Student: The target is DUF3291 domain-containing protein, and the binder is a minibinder of 65 residues.
Target sequence: MLRSRWRAGPAAGAQGPVLVAITEFTARNPLHLPGIARAGFALAREWDDLEGAVGVWLWAEPGRRRTGSVSVWTGERAVRGFVRLPAHVAIMRRYRGRGSLSSATWTAERFDEREIWRTAYRRLSRAPEGAAPRP
Starting binder sequence: DDDDDDDDDERKDRIFLRYYRQLIRTIIRLKRAYAATGGSEEELEEKIEEAILAFLEVIFEEFAN

The predicted pose of the binder on its target:
Amino acid sequence: MLRSRWRAGPAAGAQGPVLVAITEFTARNPLHLPGIARAGFALAREWDDLEGAVGVWLWAEPGRRRTGSVSVWTGERAVRGFVRLPAHVAIMRRYRGRGSLSSATWTAERFDEREIWRTAYRRLSRAPEGAAPRP
Amino acid sequence: DDDDDDDDDERKDRIFLRYYRQLIRTIIRLKRAYAATGGSEEELEEKIEEAILAFLEVIFEEFAN
Repeated sequence: MLRSRWRAGPAAGAQGPVLVAITEFTARNPLHLPGIARAGFALAREWDDLEGAVGVWLWAEPGRRRTGSVSVWTGERAVRGFVRLPAHVAIMRRYRGRGSLSSATWTAERFDEREIWRTAYRRLSRAPEGAAPRP
Repeated sequence: DDDDDDDDDERKDRIFLRYYRQLIRTIIRLKRAYAATGGSEEELEEKIEEAILAFLEVIFEEFAN
């Protein structure tokens, strides 16, 4: 799995609980991955302006045609602001039908960069709970 | 502070676009070579996929850690 460096947002250094969000896009065609990666890095440039954003990693798993983000926020209001961001909406519209998107969130009691990434990586590496028997 | 971050982001965007243009040129050259020399479509598709994977590895290494 490829991972970008951490990009801090304006809420870097927040104390207390944080909300972690994982997004995963699985492309139907590997030709979509360069465009999605470009869009993701361009969106990350706006992180300095996202109220309540603690920071973000981008990640990719090219062999499985997957890419996404792990982002950290001060709360749900900040996440909703990001979800409505025009640049984010434009990406979602552009890639609708070109793959599948999934997301998950959880609350961490405090910001700990290493622990959050370890938890995110574990979740990204696991098969869905309750799935049919698998190898 | 913010100005320094914006300059670094612009530099990274220029680097990204340089590798992306190289990827597109590689894909075009592969298509032309297979048309000219008679390779299989399956071989062409495999080479294109390899180029995309190599591109993403380079891009994430540039922006990772």
Both the structures and the verdicts on them are computed: "better" means a better predicted interface, and no experiment backs it. The first design has two replacements, leucine 17 to glutamate and asparagine 65 to glutamate. In the starting binder, Leu17 on helix 1 lightly brushes the target's Arg38, and Asn65, the last residue, has a similarly slight contact with the target's Arg5. How does it fare?

Tutor: Predicted affinity stays about level, so the starting binder remains the working design. The model does show new contacts: Glu17 forms a salt bridge with the target's Arg38, and Glu65 rests against Arg5. Negative side chains plausibly suit these positive ones, but the contacts don't explain why there is no net gain.

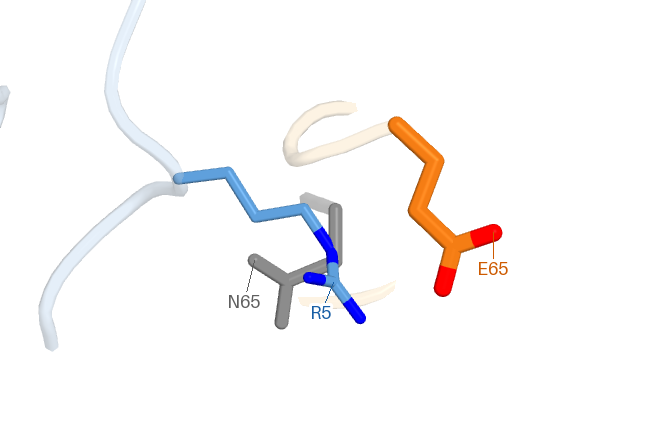
Asparagine 65 to glutamate near the target's Arg5, with the old side chain in gray, the new one in orange, the target in blue, and the old binder laid onto the new pose. In every panel, a dashed line is a polar contact in that particular model; a bond that most other predictions lack is treated as absent in the text.

Student: Next, leucine 17 to histidine comes with leucine 23 to histidine. Both sit on helix 1. Leu17 has that light touch on the target's Arg38, while Leu23 lies against Pro34 on a target helix.

Tutor: This one scores below the working design and is dropped. The model gives no placement reliable enough to read new contacts from. A likely factor is polarity, since histidine is a less natural partner for a proline than leucine is, but the pair was changed together and neither replacement can be blamed alone.

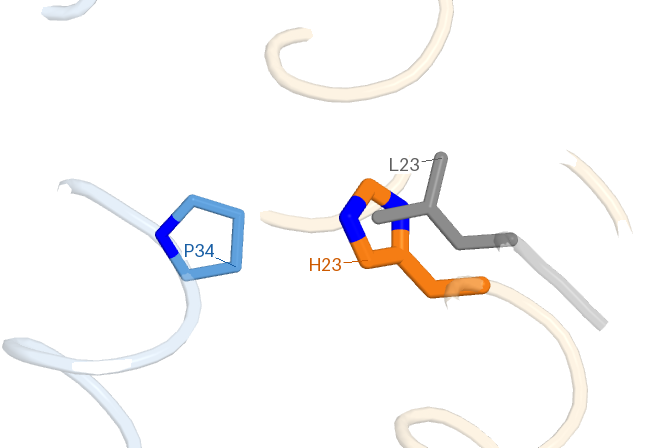
Leucine 23 to histidine, with the target's Pro34.

Student: Now helix 2: leucine 56 to alanine and phenylalanine 63 to tyrosine. Leu56 fills space against the target's Leu33 and Pro62. Phe63 lies on the target's Phe41, and its backbone hydrogen-bonds with the backbone of Arg5.

Tutor: Predicted affinity falls, and the working design stands. Again there is no trustworthy pose to compare. Alanine is much smaller than leucine, so it probably fills less of the space beside Leu33 and Pro62. How much the added hydroxyl of Tyr63 matters can't be separated out.

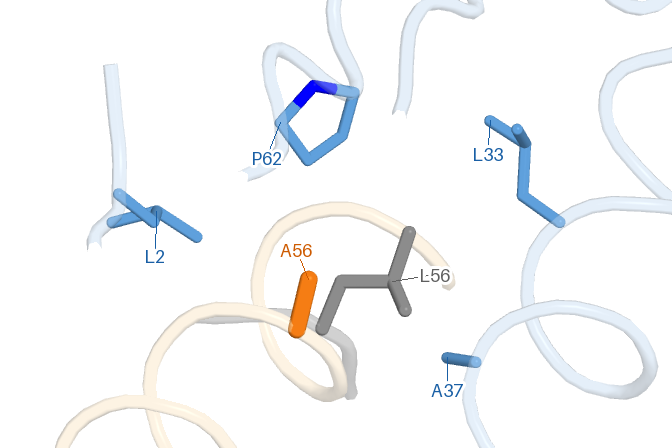
Leucine 56 to alanine, with the target's Leu2, Leu33, Ala37 and Pro62.

Student: The next design has isoleucine 52 to valine and leucine 53 to isoleucine, both on helix 2. Ile52 touches the target's Pro30, Leu31 and Pro34; Leu53 touches Pro62.

Tutor: It scores above the starting binder and becomes the working design, so both replacements are carried forward. Val52 keeps Pro30 and Pro34 and exchanges Leu31 for Leu33, while Ile53 keeps Pro62 and adds Gly63. All four side chains are hydrophobic, so the gain probably comes from a change of shape and size, though the pair can't be split.

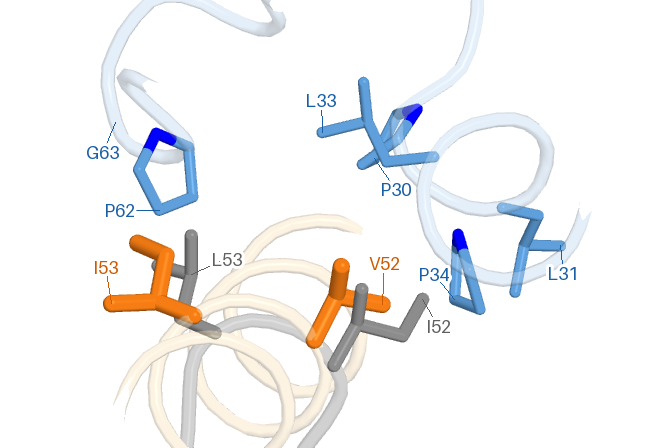
Isoleucine 52 to valine and leucine 53 to isoleucine, with the target's Pro30, Leu31, Leu33, Pro34, Pro62 and Gly63.

Student: From there, isoleucine 27 to valine on helix 1 and phenylalanine 60 to tryptophan on helix 2. Ile27 rests on the target's Leu31. Phe60 is in the thick of things, touching Leu2, Arg3, Phe41, Leu58, Trp59 and Ala60 of the target.

Tutor: Predicted affinity rises again, and both replacements join the working design. Val27 still meets Leu31. Trp60 keeps all of the old contacts, reaches Ala37 as well, and its side chain hydrogen-bonds to the backbone of the target's Leu58. Elsewhere, the binder's Phe16 gains Pro34 while Leu23 loses it. Tryptophan is larger than phenylalanine and can hydrogen-bond, which may be why it suits this spot, but valine 27 arrived alongside it.

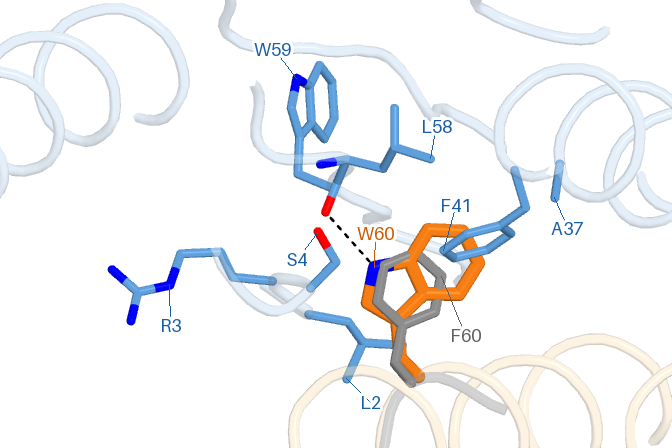
Phenylalanine 60 to tryptophan, with the target's Leu2, Arg3, Ser4, Ala37, Phe41, Leu58 and Trp59.

Student: What about glutamate 10 to aspartate, by itself? Glu10 is on helix 1 and has no steady contact with the target.

Tutor: There is no real change in the prediction, and the working design keeps Glu10. Asp10 does form a salt bridge with the target's Arg45, and the neighboring Asp9 gains one too, but Asp13 loses its own salt bridge to that same arginine. The likeliest reading is that the acids are trading places around one positive charge.

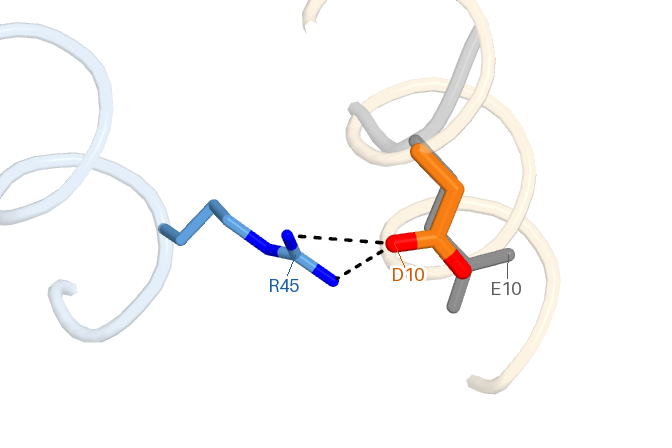
Glutamate 10 to aspartate, with the target's Arg45.

Student: Glutamate 10 to aspartate returns, now with tyrosine 20 to leucine. Tyr20, also on helix 1, lies against the target's Pro34.

Tutor: This design is on a par with the working design, which is unchanged. Asp10 again pairs with Arg45 at Asp13's expense, and Leu20 makes only a slight contact with Pro34. Asp5 also ends up near the target's Asp48, a like charge. Leucine lacks tyrosine's aromatic ring, which may explain the thinner contact, yet the prediction hardly registers it.

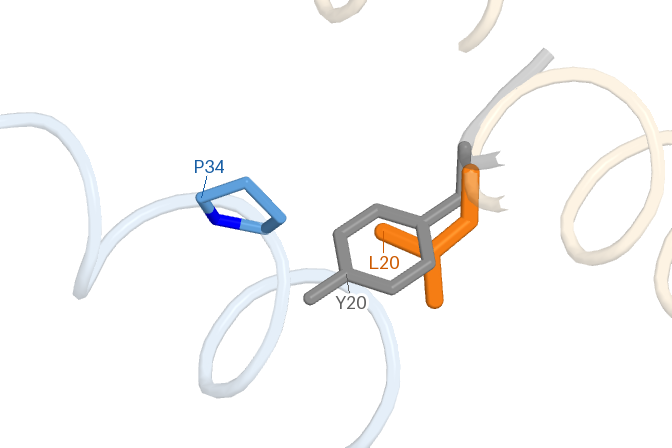
Tyrosine 20 to leucine, with the target's Pro34.

Student: Then glutamate 41 to glutamine, at a helix 2 position with no steady target contact.

Tutor: It comes out level, and Glu41 stays. Gln41 has no steady contact either. Removing a charge here presumably matters little because nothing on the target is close enough to feel it strongly.

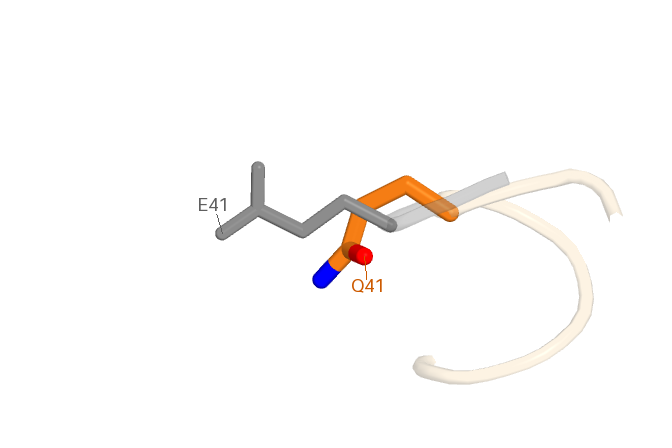
Glutamate 41 to glutamine, with no target residue close enough to be drawn.

Student: The next pair is leucine 17 to glycine and tryptophan 60 to phenylalanine. In the working design Leu17 lies on the target's Arg38, and Trp60 has its broad set of contacts plus the hydrogen bond to the backbone of Leu58.

Tutor: Predicted affinity drops, so neither is kept. Gly17 has only a trace of contact with Arg38. Phe60 still covers much of the same surface and picks up Ser4, but Ala37 and the hydrogen bond are gone. Leu23 gains Pro34, and Asp13 loses its salt bridge with Arg45. Both replacements remove side-chain bulk, a plausible cause, though their shares are unknown.

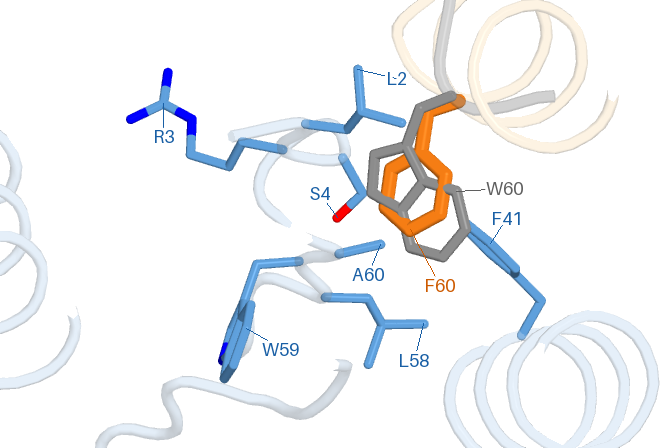
Tryptophan 60 to phenylalanine, with the target's Leu2, Arg3, Ser4, Phe41, Leu58, Trp59 and Ala60.

Student: Isoleucine 28 to arginine and isoleucine 53 to leucine come next. Ile28, on helix 1, has no steady target contact; Ile53 touches Pro62 and Gly63.

Tutor: The design scores below the working design, which keeps both isoleucines. Arg28 finds no steady partner on the target. Leu53 holds on to Pro62 but not Gly63. Farther off, Ala64 gains the target's Phe41 and Leu17 loses Arg38. The lost Gly63 contact may hint that isoleucine's shape fits better at 53, but arginine 28 clouds the comparison.

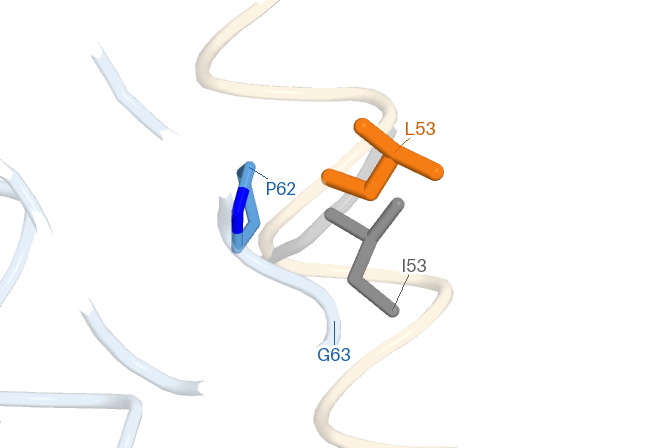
Isoleucine 53 to leucine, with the target's Pro62 and Gly63.

Student: Now a single replacement, phenylalanine 63 to leucine. Phe63 lies on the target's Phe41, near the end of helix 2.

Tutor: Here the prediction improves, and leucine 63 is carried forward. Leu63 itself has little contact with Phe41. Instead, the binder's Ile59 and Ala64 both move onto Phe41, and Ala64 forms a backbone-to-backbone hydrogen bond with Arg5. Asp13's salt bridge with Arg45 is lost. A smaller side chain at 63 probably leaves room for its neighbors, and since nothing else was replaced, the gain belongs to this position.

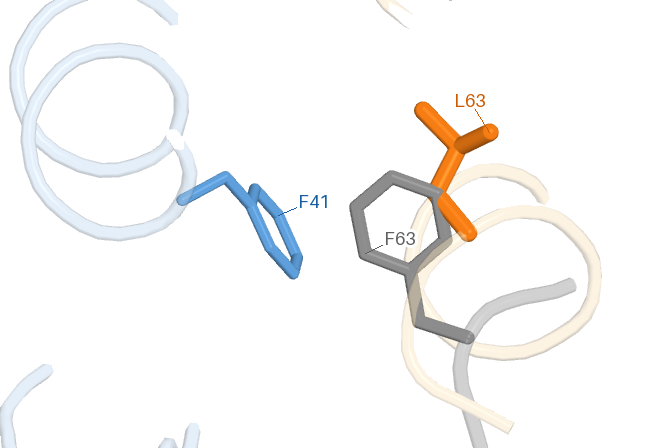
Phenylalanine 63 to leucine, with the target's Phe41.

Student: Glutamate 57 to lysine, on helix 2, comes with asparagine 65 to glutamine. Glu57 touches the target's Leu2, and the backbone of Asn65 hydrogen-bonds to Arg5.

Tutor: Predicted affinity is higher once more, and both replacements enter the working design. Lys57 still touches Leu2. Gln65 keeps the backbone hydrogen bond to Arg5, and its side chain adds one to the backbone of the target's Arg3. Glutamine's longer side chain may be what makes that extra bond possible, but how much of the gain is due to lysine 57 is unknown.

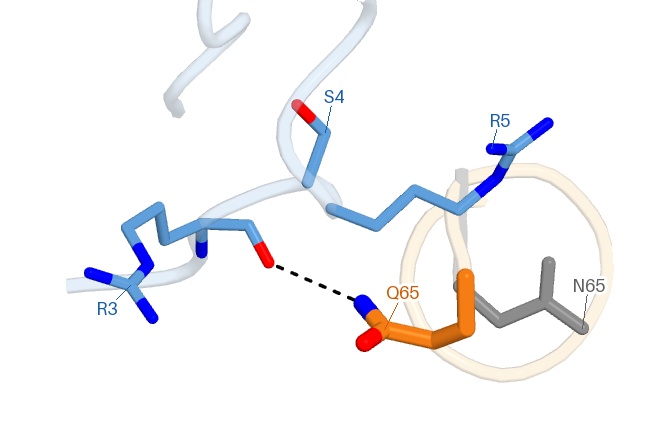
Asparagine 65 to glutamine, with the target's Arg3, Ser4 and Arg5.

Student: Next, aspartate 2 to asparagine in the opening loop, with leucine 63 to phenylalanine. Neither Asp2 nor Leu63 has a steady contact with the target in the working design.

Tutor: It falls short of the working design, so Asp2 and Leu63 remain. Asn2 still touches nothing steadily. Phe63 does settle on the target's Phe41, but Ile59 and Ala64 both lose that residue. The bulkier ring may be displacing them, so one contact is gained where two are lost.

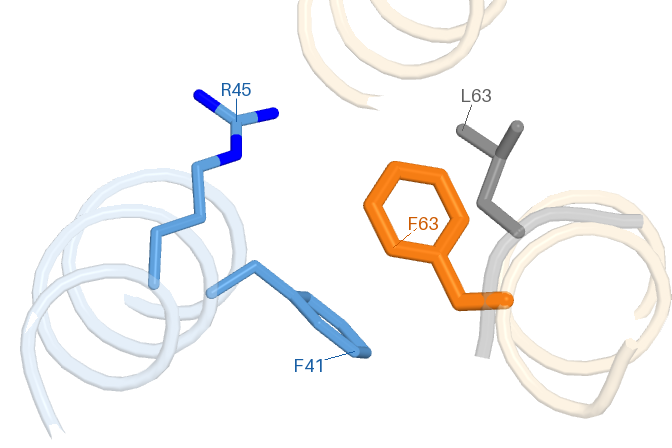
Leucine 63 to phenylalanine, with the target's Phe41 and Arg45.

Student: Leucine 63 to phenylalanine appears again, this time with glutamate 61 to proline. Both are on helix 2, and neither Glu61 nor Leu63 has a steady contact with the target.

Tutor: The predicted drop is large, and nothing is kept. Pro61 touches nothing, and Phe63 again takes up Phe41 while Ile59 loses it. Trp60 loses Ala37, though its side chain gains a hydrogen bond to the backbone of Arg3, and Leu17 loses Arg38. Proline commonly disturbs helices, so it may contribute, but this pair alone can't show that.

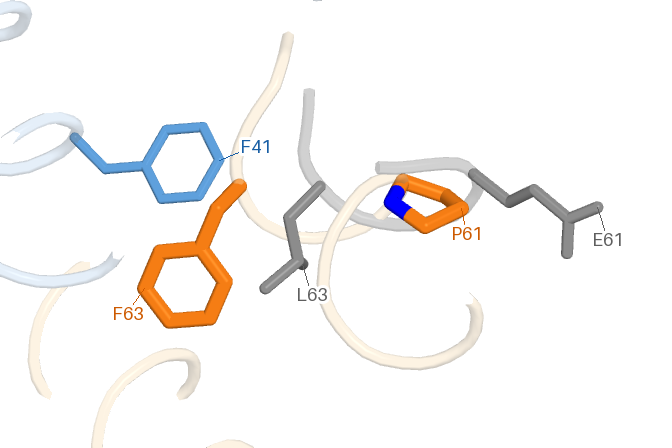
Leucine 63 to phenylalanine and glutamate 61 to proline, with the target's Phe41.

Student: Then tyrosine 20 to leucine with tryptophan 60 to phenylalanine. Tyr20 rests on Pro34, and Trp60 has its wide contacts and the hydrogen bond to the backbone of Leu58.

Tutor: This design ranks lower, and the working design holds. Leu20 has just a faint contact with Pro34, and Phe60 gives up Ala37 and the hydrogen bond. Leu23 and Val52 gain Pro34, whereas Phe16 loses it and Val27 loses Leu31. Leucine 20 made no difference earlier beside aspartate 10, so the smaller ring at 60 is the likelier cause, without being proven.

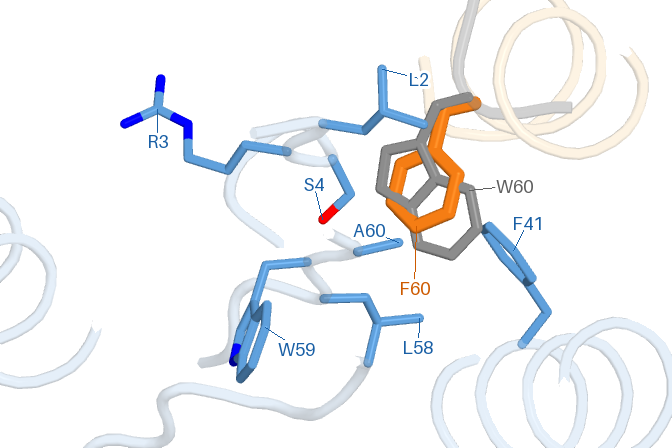
Tryptophan 60 to phenylalanine, with the target's Leu2, Arg3, Ser4, Phe41, Leu58, Trp59 and Ala60.

Student: Two on helix 1: glutamate 10 to aspartate and aspartate 13 to phenylalanine. Glu10 has no steady contact, and Asp13 now has a salt bridge with the target's Arg38.

Tutor: Predicted affinity falls a long way, so both are discarded. Asp10 pairs with Arg45, and Phe13 lies against Arg38 and Ala42. Val52 gains Pro34 while Val27 loses Leu31. Phenylalanine has no charge to offer Arg38, which probably hurts. Aspartate 10 was neutral alone in an earlier background, so suspicion falls on position 13.

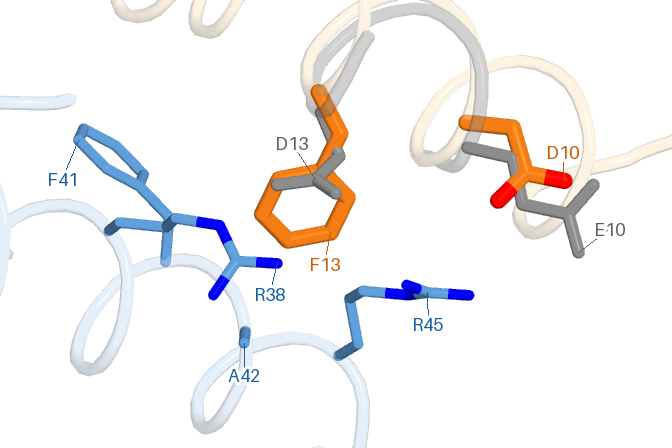
Aspartate 13 to phenylalanine and glutamate 10 to aspartate, with the target's Arg38, Phe41, Ala42 and Arg45.

Student: What does leucine 63 to phenylalanine do with no other replacement? Leu63 has no steady target contact.

Tutor: It scores far below the working design, which keeps leucine. Phe63 touches Phe41, and Trp60 adds Ser4, so the listed contacts only grow and don't explain the fall. What the design does settle is that phenylalanine 63 is enough to cause a large predicted loss without any partner.

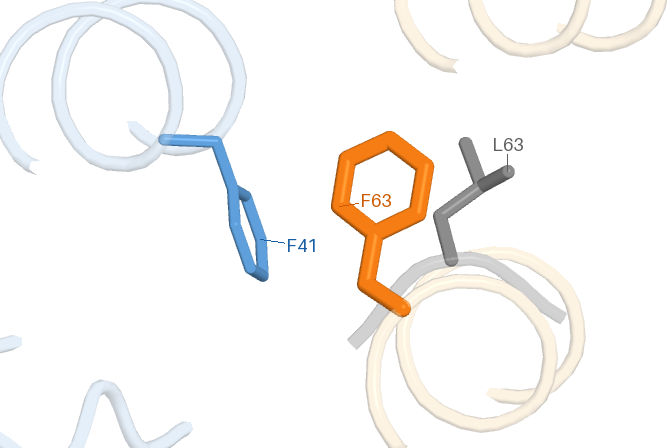
Leucine 63 to phenylalanine, with the target's Phe41.

Student: Back to the middle of helix 2: valine 52 to glutamate and lysine 57 to methionine. Val52 touches Pro30 and Leu33, and Lys57 touches Leu2.

Tutor: Another steep predicted fall, and both originals stay. There is no dependable pose, so no new contacts can be read. A negative charge placed beside Pro30 and Leu33 is a likely problem, but methionine 57 was never tested separately.

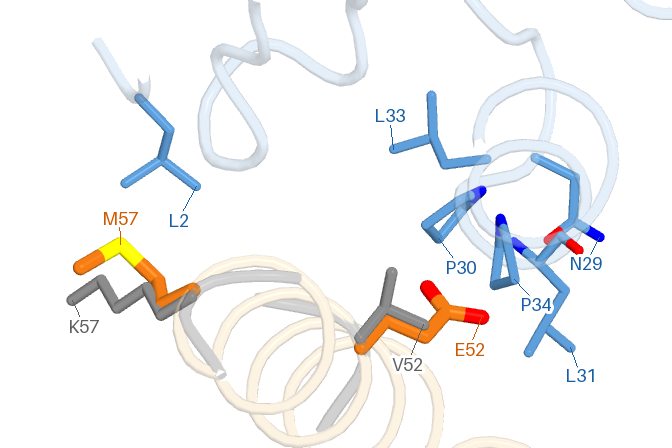
Valine 52 to glutamate and lysine 57 to methionine, laid onto the earlier design's pose, with the target's Leu2, Asn29, Pro30, Leu31, Leu33 and Pro34.

Student: And aspartate 13 to phenylalanine with lysine 31 to arginine? Asp13 has the salt bridge with Arg38; Lys31, also on helix 1, has no steady contact.

Tutor: That scores far below as well, and neither is adopted. Phe13 lies on Phe41, Ala42 and Arg45, and Arg31 only skims the target's Leu31. Leu23 and Val52 gain Pro34 and Trp60 gains Ser4, but Asp9 loses Arg45, Phe16 loses Pro34 and Ile53 loses Gly63. The missing negative charge at 13 is again the likely cause, though arginine 31 came with it.

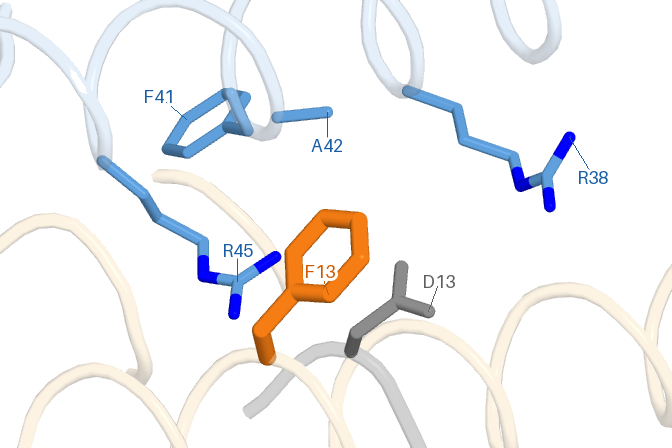
Aspartate 13 to phenylalanine, with the target's Arg38, Phe41, Ala42 and Arg45.

Student: Which design is the overall best, then?

Tutor: It is the working design as it stood after lysine 57 and glutamine 65 came in. It also carries valine 27, valine 52, isoleucine 53, tryptophan 60 and leucine 63, and it is predicted to be far better than the starting binder.
Final binder sequence: DDDDDDDDDERKDRIFLRYYRQLIRTVIRLKRAYAATGGSEEELEEKIEEAVIAFLKVIWEELAQ

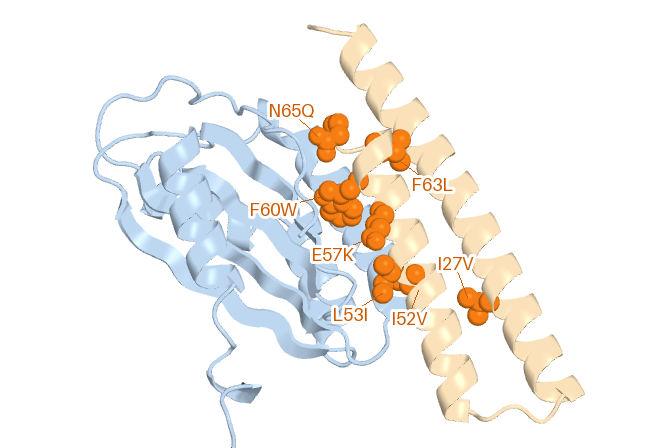
The whole final complex, with the target in pale blue, the binder in pale orange, and the side chains that differ from the start as orange spheres.

Student: So what does this target want from a binder?

Tutor: The predictions favor a hydrophobic face on helix 2. Position 60 carries the most contacts and favors tryptophan; phenylalanine there accompanied a loss twice, each time with another replacement. Positions 52 and 53 favor valine and isoleucine against the target's Pro30, Leu33, Pro62 and Gly63, and glutamate at 52 looks risky. Leucine 56 seems worth keeping, since alanine came with a drop.

The clearest lesson is at 63: leucine beats phenylalanine there, even though phenylalanine touches more of the target. A bigger contact isn't always a better one.

On helix 1, the target's Arg38 and Arg45 favor acids nearby. Aspartate 13 looks important, as both designs with phenylalanine there fell far, while aspartate at 10 adds nothing measurable in the prediction. Position 20 seems to tolerate leucine. At the end of the chain, glutamine 65 can hydrogen-bond to the target's backbone, and it improved the prediction together with lysine 57.

What to avoid, then, is phenylalanine at 63 and, with less certainty, a lost acid at 13, a charge at 52 or a smaller side chain at 60. Proline at 61 stays an open question, because phenylalanine 63 alone also caused a large fall.